Design review of a minibinder against a DUF4375 domain-containing protein

The binder covered a largely helical surface of a DUF4375 domain-containing protein from Planctomycetaceae, where greasy side chains lay among polar and charged ones. Every structure and effect reported here was computed rather than measured.

Target sequence: MSERLEEKTNPLMEAVTSDARWELEDELLVQVLGFTLYGYAFGVGRVIFLMDVEDINASVAGQLAALGVGPKYAQGLVEAAFECFMNEEDQSVHSQLVNIGHSHIASEDLSECVESIFKNTETLREHME

Starting binder, 63 residues: MEETFSEQYKEYREDLREIIEIMKKFARKLAKTSDPEEKKSYKKQYRELVKKDPKLKKLIDRF

Co-folded model of the target and the binder:
Amino acid sequence: MSERLEEKTNPLMEAVTSDARWELEDELLVQVLGFTLYGYAFGVGRVIFLMDVEDINASVAGQLAALGVGPKYAQGLVEAAFECFMNEEDQSVHSQLVNIGHSHIASEDLSECVESIFKNTETLREHME
Amino acid sequence: MEETFSEQYKEYREDLREIIEIMKKFARKLAKTSDPEEKKSYKKQYRELVKKDPKLKKLIDRF
Repeated sequence: MSERLEEKTNPLMEAVTSDARWELEDELLVQVLGFTLYGYAFGVGRVIFLMDVEDINASVAGQLAALGVGPKYAQGLVEAAFECFMNEEDQSVHSQLVNIGHSHIASEDLSECVESIFKNTETLREHME
Repeated sequence: MEETFSEQYKEYREDLREIIEIMKKFARKLAKTSDPEEKKSYKKQYRELVKKDPKLKKLIDRF
């Protein structure tokens, strides 16, 4: 089950982590990637592959941990992203990132999702004073 | 931050927004259901919806 999901998320992760703008020490970028990835993976896993939530969450947490972030950090991010998605009234930055990621299941070319991750990170950085 | 990422979502794939919202509602419904038999019923209903909606079927067939 998770291998089908990872066949779809791996190209996104590879494109992001191979981009010259990628830096693991940039926590803001890691968070934007994590919430965007979660939205995409939840959409693909839940409604296309009909996976259980637990399997989707474990896969995303594992993918984030494989980047080199701590396992507890990855798990906490996934839990926060799930709560954001499930609360329809949540309009926080994190919830918006999850929604953007989810919308990219409709993209024929994931390069738009990759670009949104880096551009949204810079937008957030500019508004953090 | 008044103009957050919501403008990006609204402009992105406006022609597919309805389908994305349907997929979000279904994803949430499945996530709230713990009963295995109820999950099976919702999955079956979703598969029937896919058969009847050409845009949704085309999207899913890409995967």

Each variant was built on the best design so far, the incumbent, and compared with it. All mutations were in the binder.

The first variant, I60L, changed helix 4 of a starting design that could not be placed reliably on the target. Its predicted consequence was essentially unchanged binding, and it was not kept. L60 lay against target I48, but exchanging similar greasy side chains apparently added little.

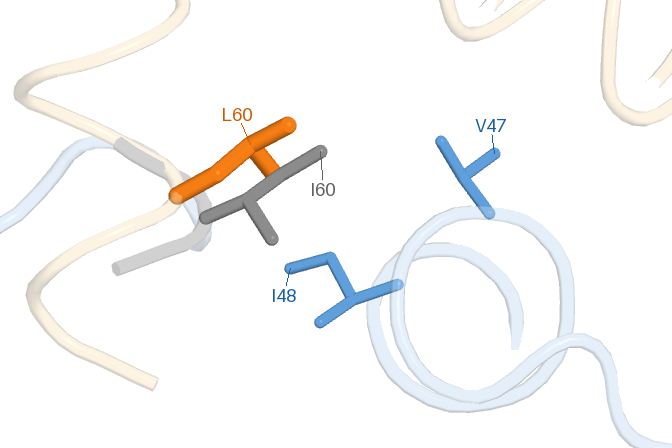
I60L is shown near target V47 and I48, with the old side chain gray, the new one orange and target residues blue. The close-ups each come from a single predicted structure, whose polar contacts are dashed; the text counts only contacts that most of the models share.

A31S altered an alanine in helix 2, whose contacts were likewise unknown. The predicted effect on binding was an improvement, and this variant became the incumbent. S31 hydrogen-bonded to target R46 and rested against M86. A small hydroxyl able to engage the arginine may have helped locate the helix.

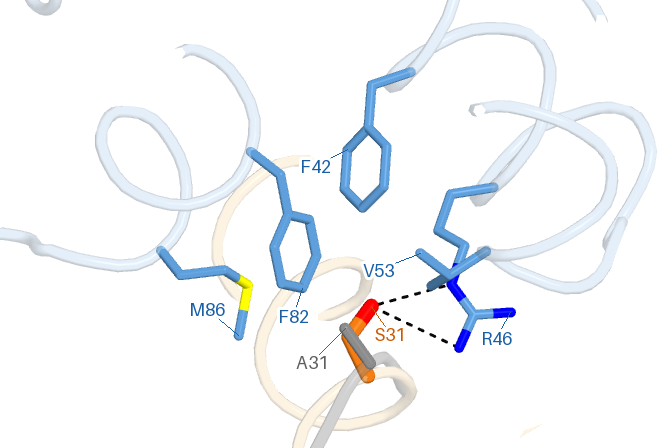
A31S is shown with target F42, R46 and M86.

F26I replaced a helix 2 ring that lay against target V47 and L50. When it was modeled, the complex was destabilized, and F26 stayed. No dependable placement emerged. The shorter, beta-branched isoleucine may have suited the helix or this greasy patch less well.

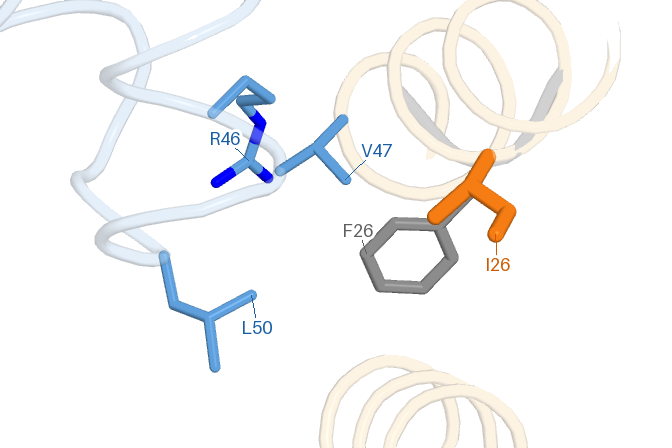
F26I is shown with target R46, V47 and L50.

Y12K and Y46F came together. Binder Y12, in a loop, touched target H104 and hydrogen-bonded to E112, while Y46 in helix 3 met target V47. The pair was expected to weaken binding and was dropped. The binder's position became uncertain, and neither mutation could be blamed alone.

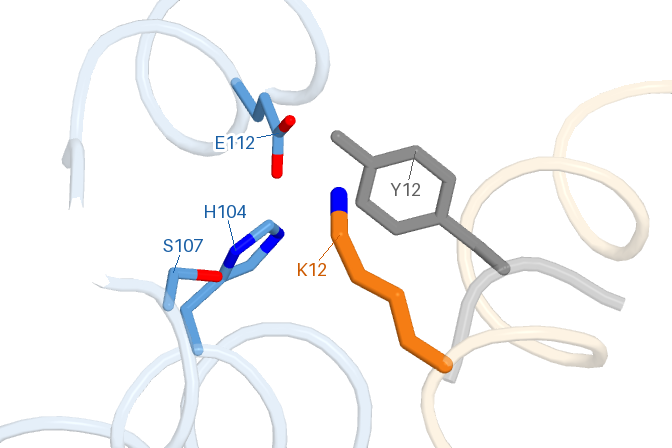
Y12K is overlaid on the earlier pose beside target H104, S107 and E112.

T4E changed a helix 1 threonine that only grazed target Q96. The variant was predicted to enhance affinity and was carried forward. E4 merely brushed target K119 and T123, but the binder shifted: its Q8 met target I100, its Y9 met Q96, and its Y12 hydrogen-bonded to H102, while its E2 and F5 lost backbone bonds to Q96. The gain probably came from this repositioning.

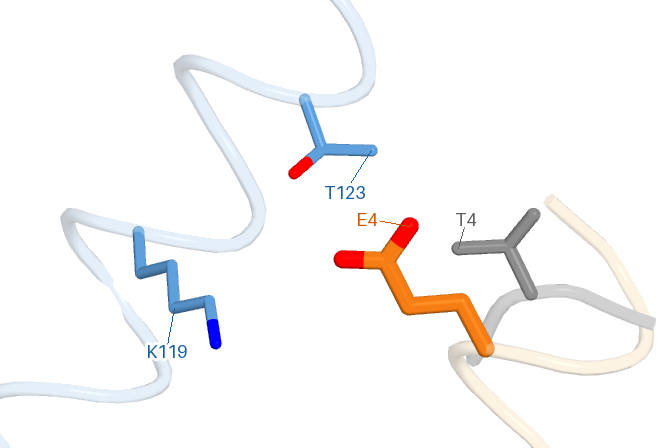
T4E is shown with target K119 and T123.

E2G and M23L paired a loop residue that skimmed target Q96 with a helix 2 methionine nestled among target F42, R46, V47, F85 and H102. With both mutations, the modeled complex formed far less readily, and they were discarded. No reliable arrangement remained. Losing methionine's flexible reach was a plausible cause, though the glycine could also have contributed.

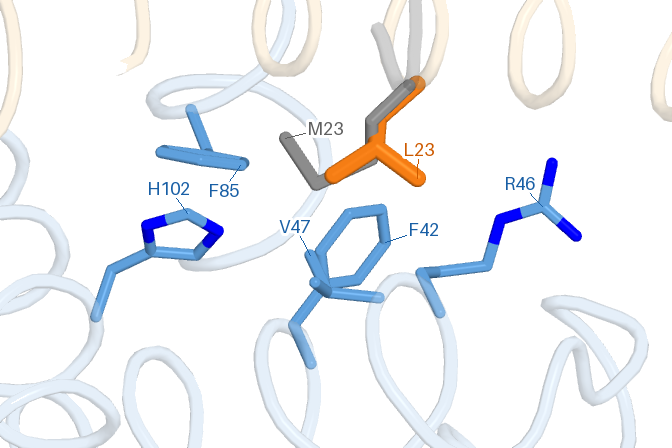
M23L is shown with target F42, R46, V47, F85 and H102.

E2F changed that same lightly engaged glutamate alone. The predicted consequence was stronger binding, making this the incumbent. F2 settled against target V93, L124 and H127, and its backbone hydrogen-bonded to Q96. Binder M1 gave up L124 and H127 and moved to target Q91 and Q96. The ring probably filled this mostly nonpolar patch better than the terminal methionine had.

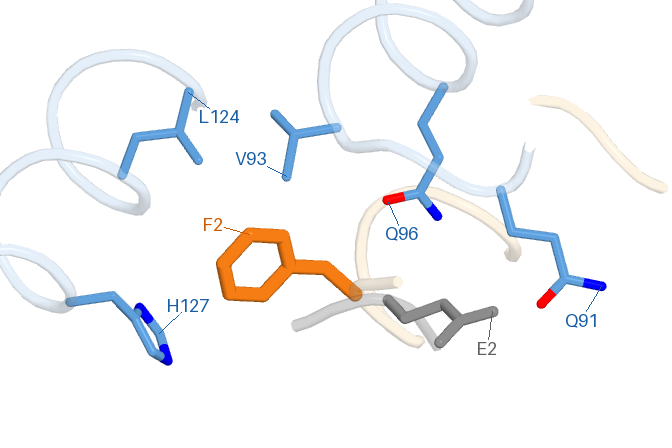
E2F is shown with target V93, Q96, L124 and H127.

K39Y replaced a helix 3 lysine that formed a salt bridge with target D52. The computed effect was a reduction in binding, so K39 stayed. Y39 hydrogen-bonded to target R46, and the binder shifted, gaining contact with target S103 but losing the hold of its M1 and F2 on Q96. A neutral hydrogen bond apparently did not repay those losses and the missing charge pair.

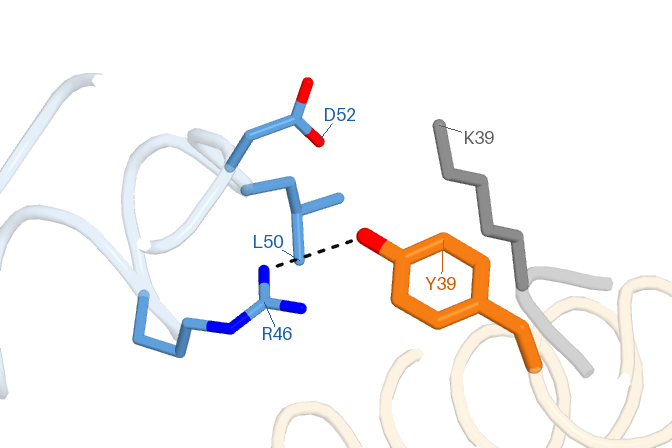
K39Y is shown with target R46, L50 and D52.

Y12N shortened the loop tyrosine, which then hydrogen-bonded to target H102 and also lay against S103, I105 and A106. When it was modeled, the complex was greatly destabilized, and the mutation was set aside. The binder had no trustworthy placement, suggesting that this arrangement relied on the ring's broad contact.

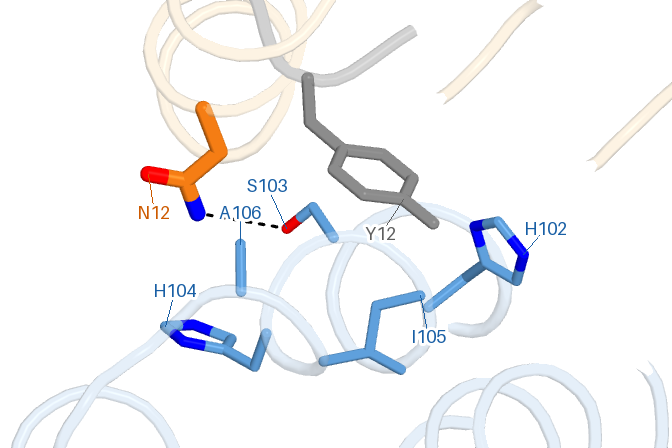
Y12N is shown with target H102, S103, I105 and A106.

The next variant combined Y12N with Q8N, at a helix 1 glutamine that touched target I100 and hydrogen-bonded to N120. It was expected to leave binding about as it was, and the incumbent stood. The binder shifted, with N8 hydrogen-bonding to target N120 and T123, and N12 just reaching target S103, S107 and E112. Q8N thus offset the cost of Y12N, perhaps by favoring a position that did not need the tyrosine.

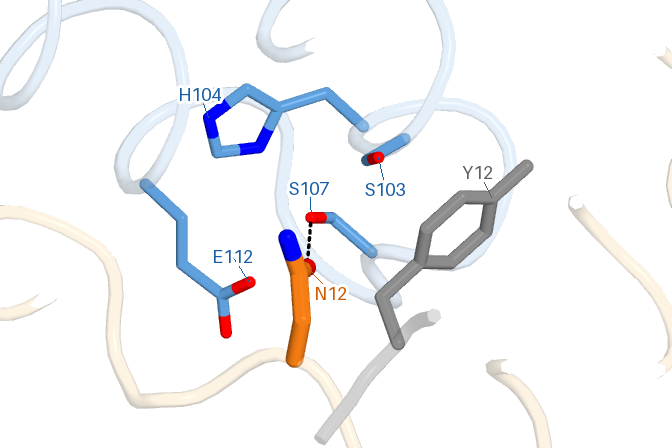
Y12N is shown with target S103, H104, S107 and E112, the old binder overlaid on the new pose.

Y46F, now alone, removed a hydroxyl that bonded to the backbone of target V47, from a ring that touched L50. The variant was predicted to lower affinity sharply and was not kept. F46 lay against target R46 and L50, and binder S6 lost its hydrogen bond to target Q96. The hydroxyl seemed to anchor this particular arrangement.

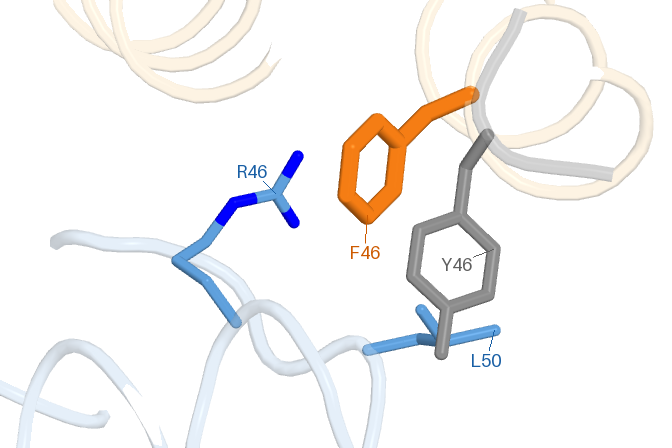
Y46F is shown with target R46 and L50, the old binder overlaid on the new pose.

Y46F was then joined by K39E, so that both the bond to target V47 and the lysine paired with target D52 were changed. The modeled complex formed more readily, and both mutations were carried forward. E39 made a salt bridge with target R46, and F46 rested on V47. The binder shifted, loosening its hold on target Q96 while its Y12 and R13 engaged E112. Since Y46F alone had hurt, K39E made the difference in this pair, probably by setting a new position in which the hydroxyl was dispensable.

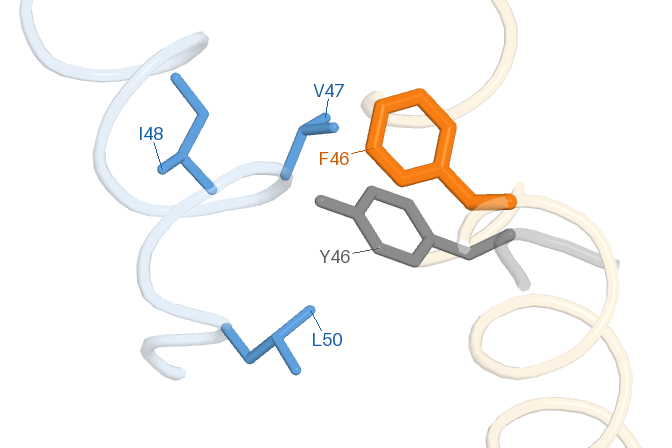
Y46F is shown with target V47, I48 and L50.

L30E changed a helix 2 leucine that lay along target R46 and hydrogen-bonded to it through the backbone. The predicted consequence was much weaker binding, and L30 stayed. The model could no longer seat the binder with confidence. An acid beside arginine might look attractive, but it sacrificed nonpolar contact and may have competed with binder E39.

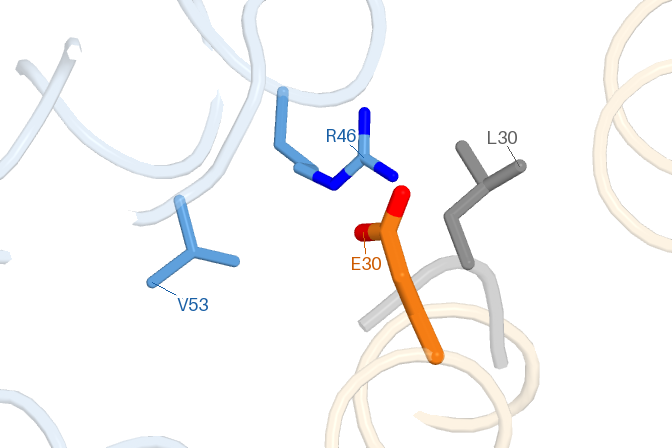
L30E is overlaid on the earlier pose beside target R46 and V53.

K24R and F63V were tried together. Binder K24, in helix 2, touched target F85 and H102 and hydrogen-bonded to N99, while the terminal F63 sat among target K8, V44, I48, F49 and I105. The predicted effect was reduced binding, and the pair was dropped. R24 kept its neighbors but lost the bond to N99, and V63 no longer reached F49 or I105. An underfilled hydrophobic pocket was a likely cause, although the mutations were not separated.

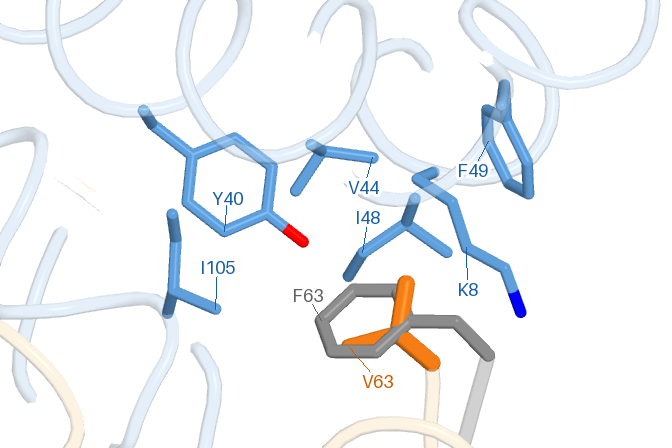
F63V is shown with target K8, V44, I48, F49 and I105.

L30V and K32E changed helix 2 residues that rested on target R46 and M86, respectively. When they were modeled, the complex was strongly destabilized, and neither was retained. No credible placement was found. Valine may have offered too little reach, and glutamate may have been repelled by nearby target E88, but their shares were unknown.

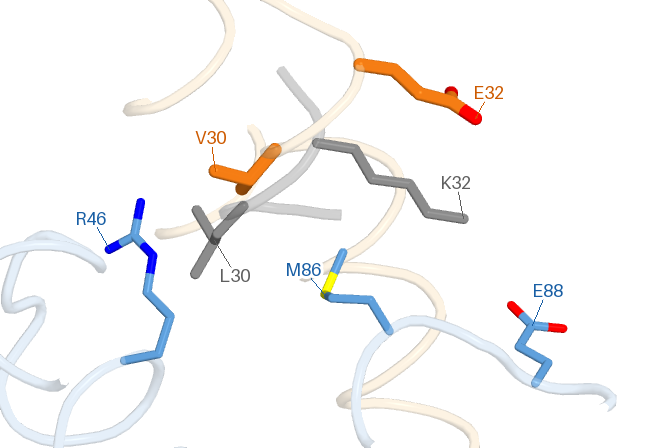
K32E and L30V are overlaid on the earlier pose beside target R46, M86 and E88.

F5N and M23Y altered two well-embedded residues. Binder F5, in helix 1, contacted target Q96, L97, I100, N120, T123 and L124, and M23 now met target V47, I48 and I105. The pair was expected to weaken binding greatly and was discarded. The binder's location was unresolved. A small polar amide could have left the first site poorly filled, or a rigid ring could have crowded the second.

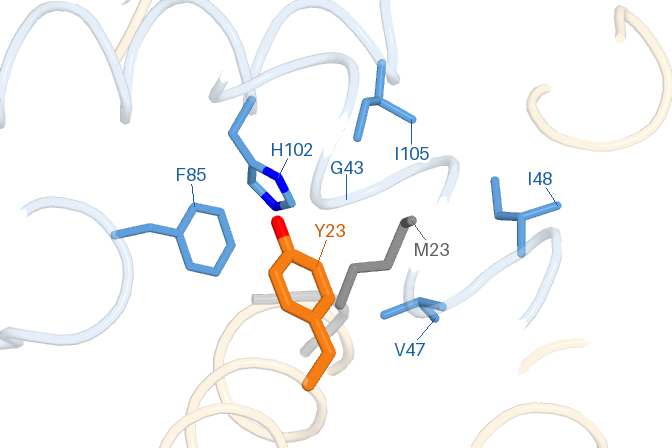
M23Y is overlaid on the earlier pose beside target V47, I48 and I105.

Y12N returned on the current incumbent, where the tyrosine touched and hydrogen-bonded to only target E112. This variant was predicted to enhance affinity and became the incumbent. N12 hydrogen-bonded to target S103, including its backbone, and to H104 and S107. Binder R13 switched its salt bridge from target E112 to E108. The earlier shift had apparently taken away the ring's broad contact and brought this position to a polar site that suited a compact amide.

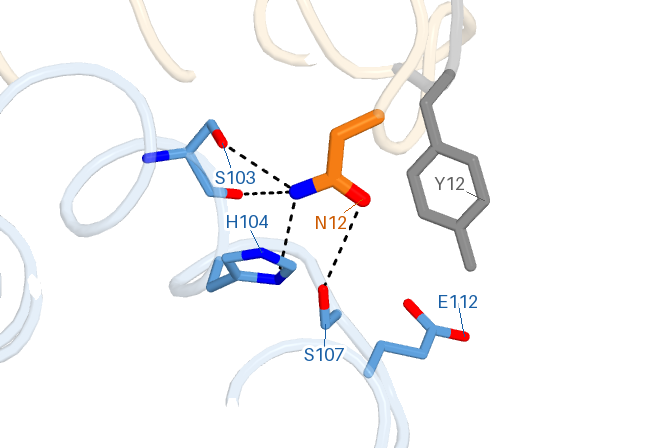
Y12N is shown with target S103, H104, S107 and E112.

F5L and S6E changed neighbors in helix 1: the ring lodged by target L97, I100 and L124, and a serine at the fringe of target Q96. The modeled complex formed more readily, and both were kept. L5 touched only target Q96, I100 and N120, E6 remained peripheral, and binder M1 gained a backbone hydrogen bond with target Q91. The contacts did not clearly explain the gain. Both new residues favor helices, which may have helped, but neither was tested alone.

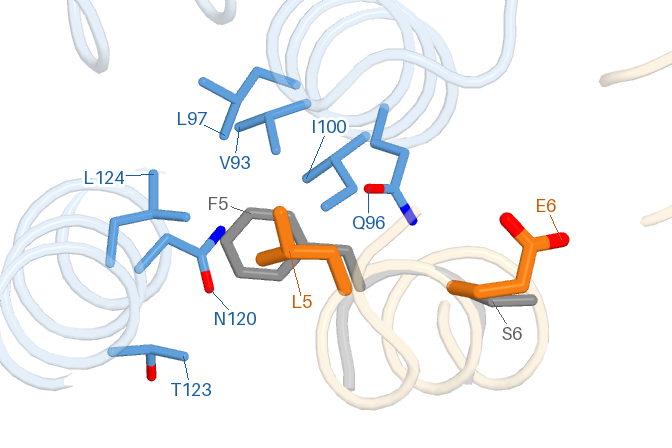
F5L and S6E are shown with target Q96, L97, I100, N120 and L124.

F26M replaced a ring that by now made only slight contact with target V47. The predicted consequence was roughly unchanged binding, so F26 stayed. M26 sat more closely on V47, while binder S31 lost its hydrogen bond to target R46, and these changes may have cancelled.

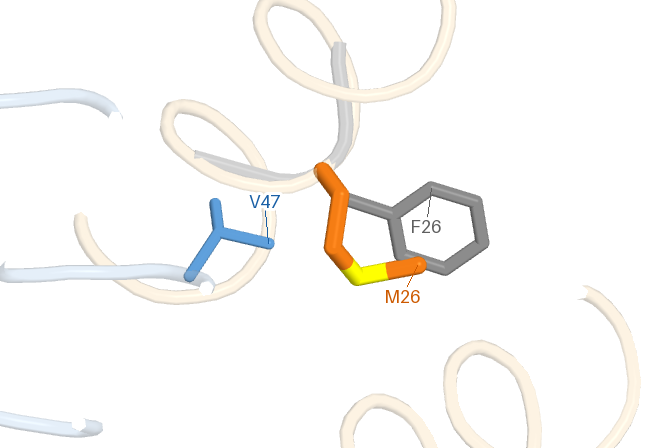
F26M is shown with target V47.

The best design overall was the one that added F5L and S6E, and it also carried E2F, T4E, Y12N, A31S, K39E and Y46F. It was predicted to bind far better than the start, with a confidently modeled interface.

Final binder: MFEELEEQYKENREDLREIIEIMKKFARKLSKTSDPEEEKSYKKQFRELVKKDPKLKKLIDRF

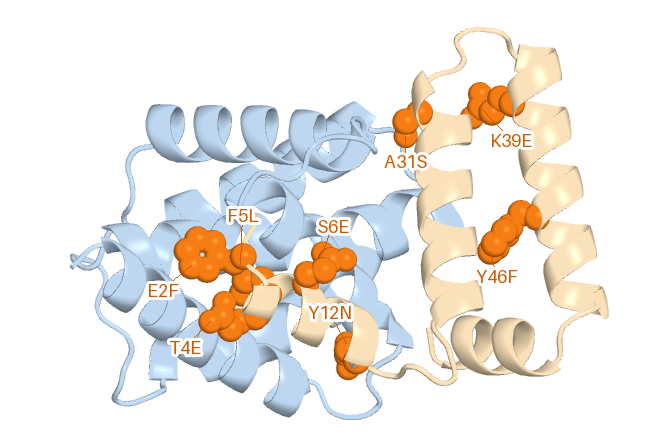
The whole final complex is shown with the target pale blue, the binder pale orange and the side chains that differ from the start as orange spheres.

The predictions favored nonpolar anchors spread across this target. These were an aromatic at binder position 2 against target V93, L124 and H127, a hydrophobic residue at 5 against I100, methionine at 23 against V47, I48 and I105, and phenylalanine at 63 by V44 and F49. Support for the last two came only from paired mutations and their contacts. Around target R46, the models favored leucine at binder position 30, serine at 31, and glutamate at 39 together with phenylalanine at 46. Along target S103 to E108, the favored design offered a small hydrogen-bonding amide at 12 and a positive charge at 13.

The predictions disfavored an acid at binder position 30, isoleucine at 26, tyrosine at 39, and variants that shrank the side chain at 63 or replaced the methionine at 23. Preferences at 12 and 46 depended on how the binder sat, so tyrosine at either was best kept while it anchored the interface and reconsidered whenever the binder shifted.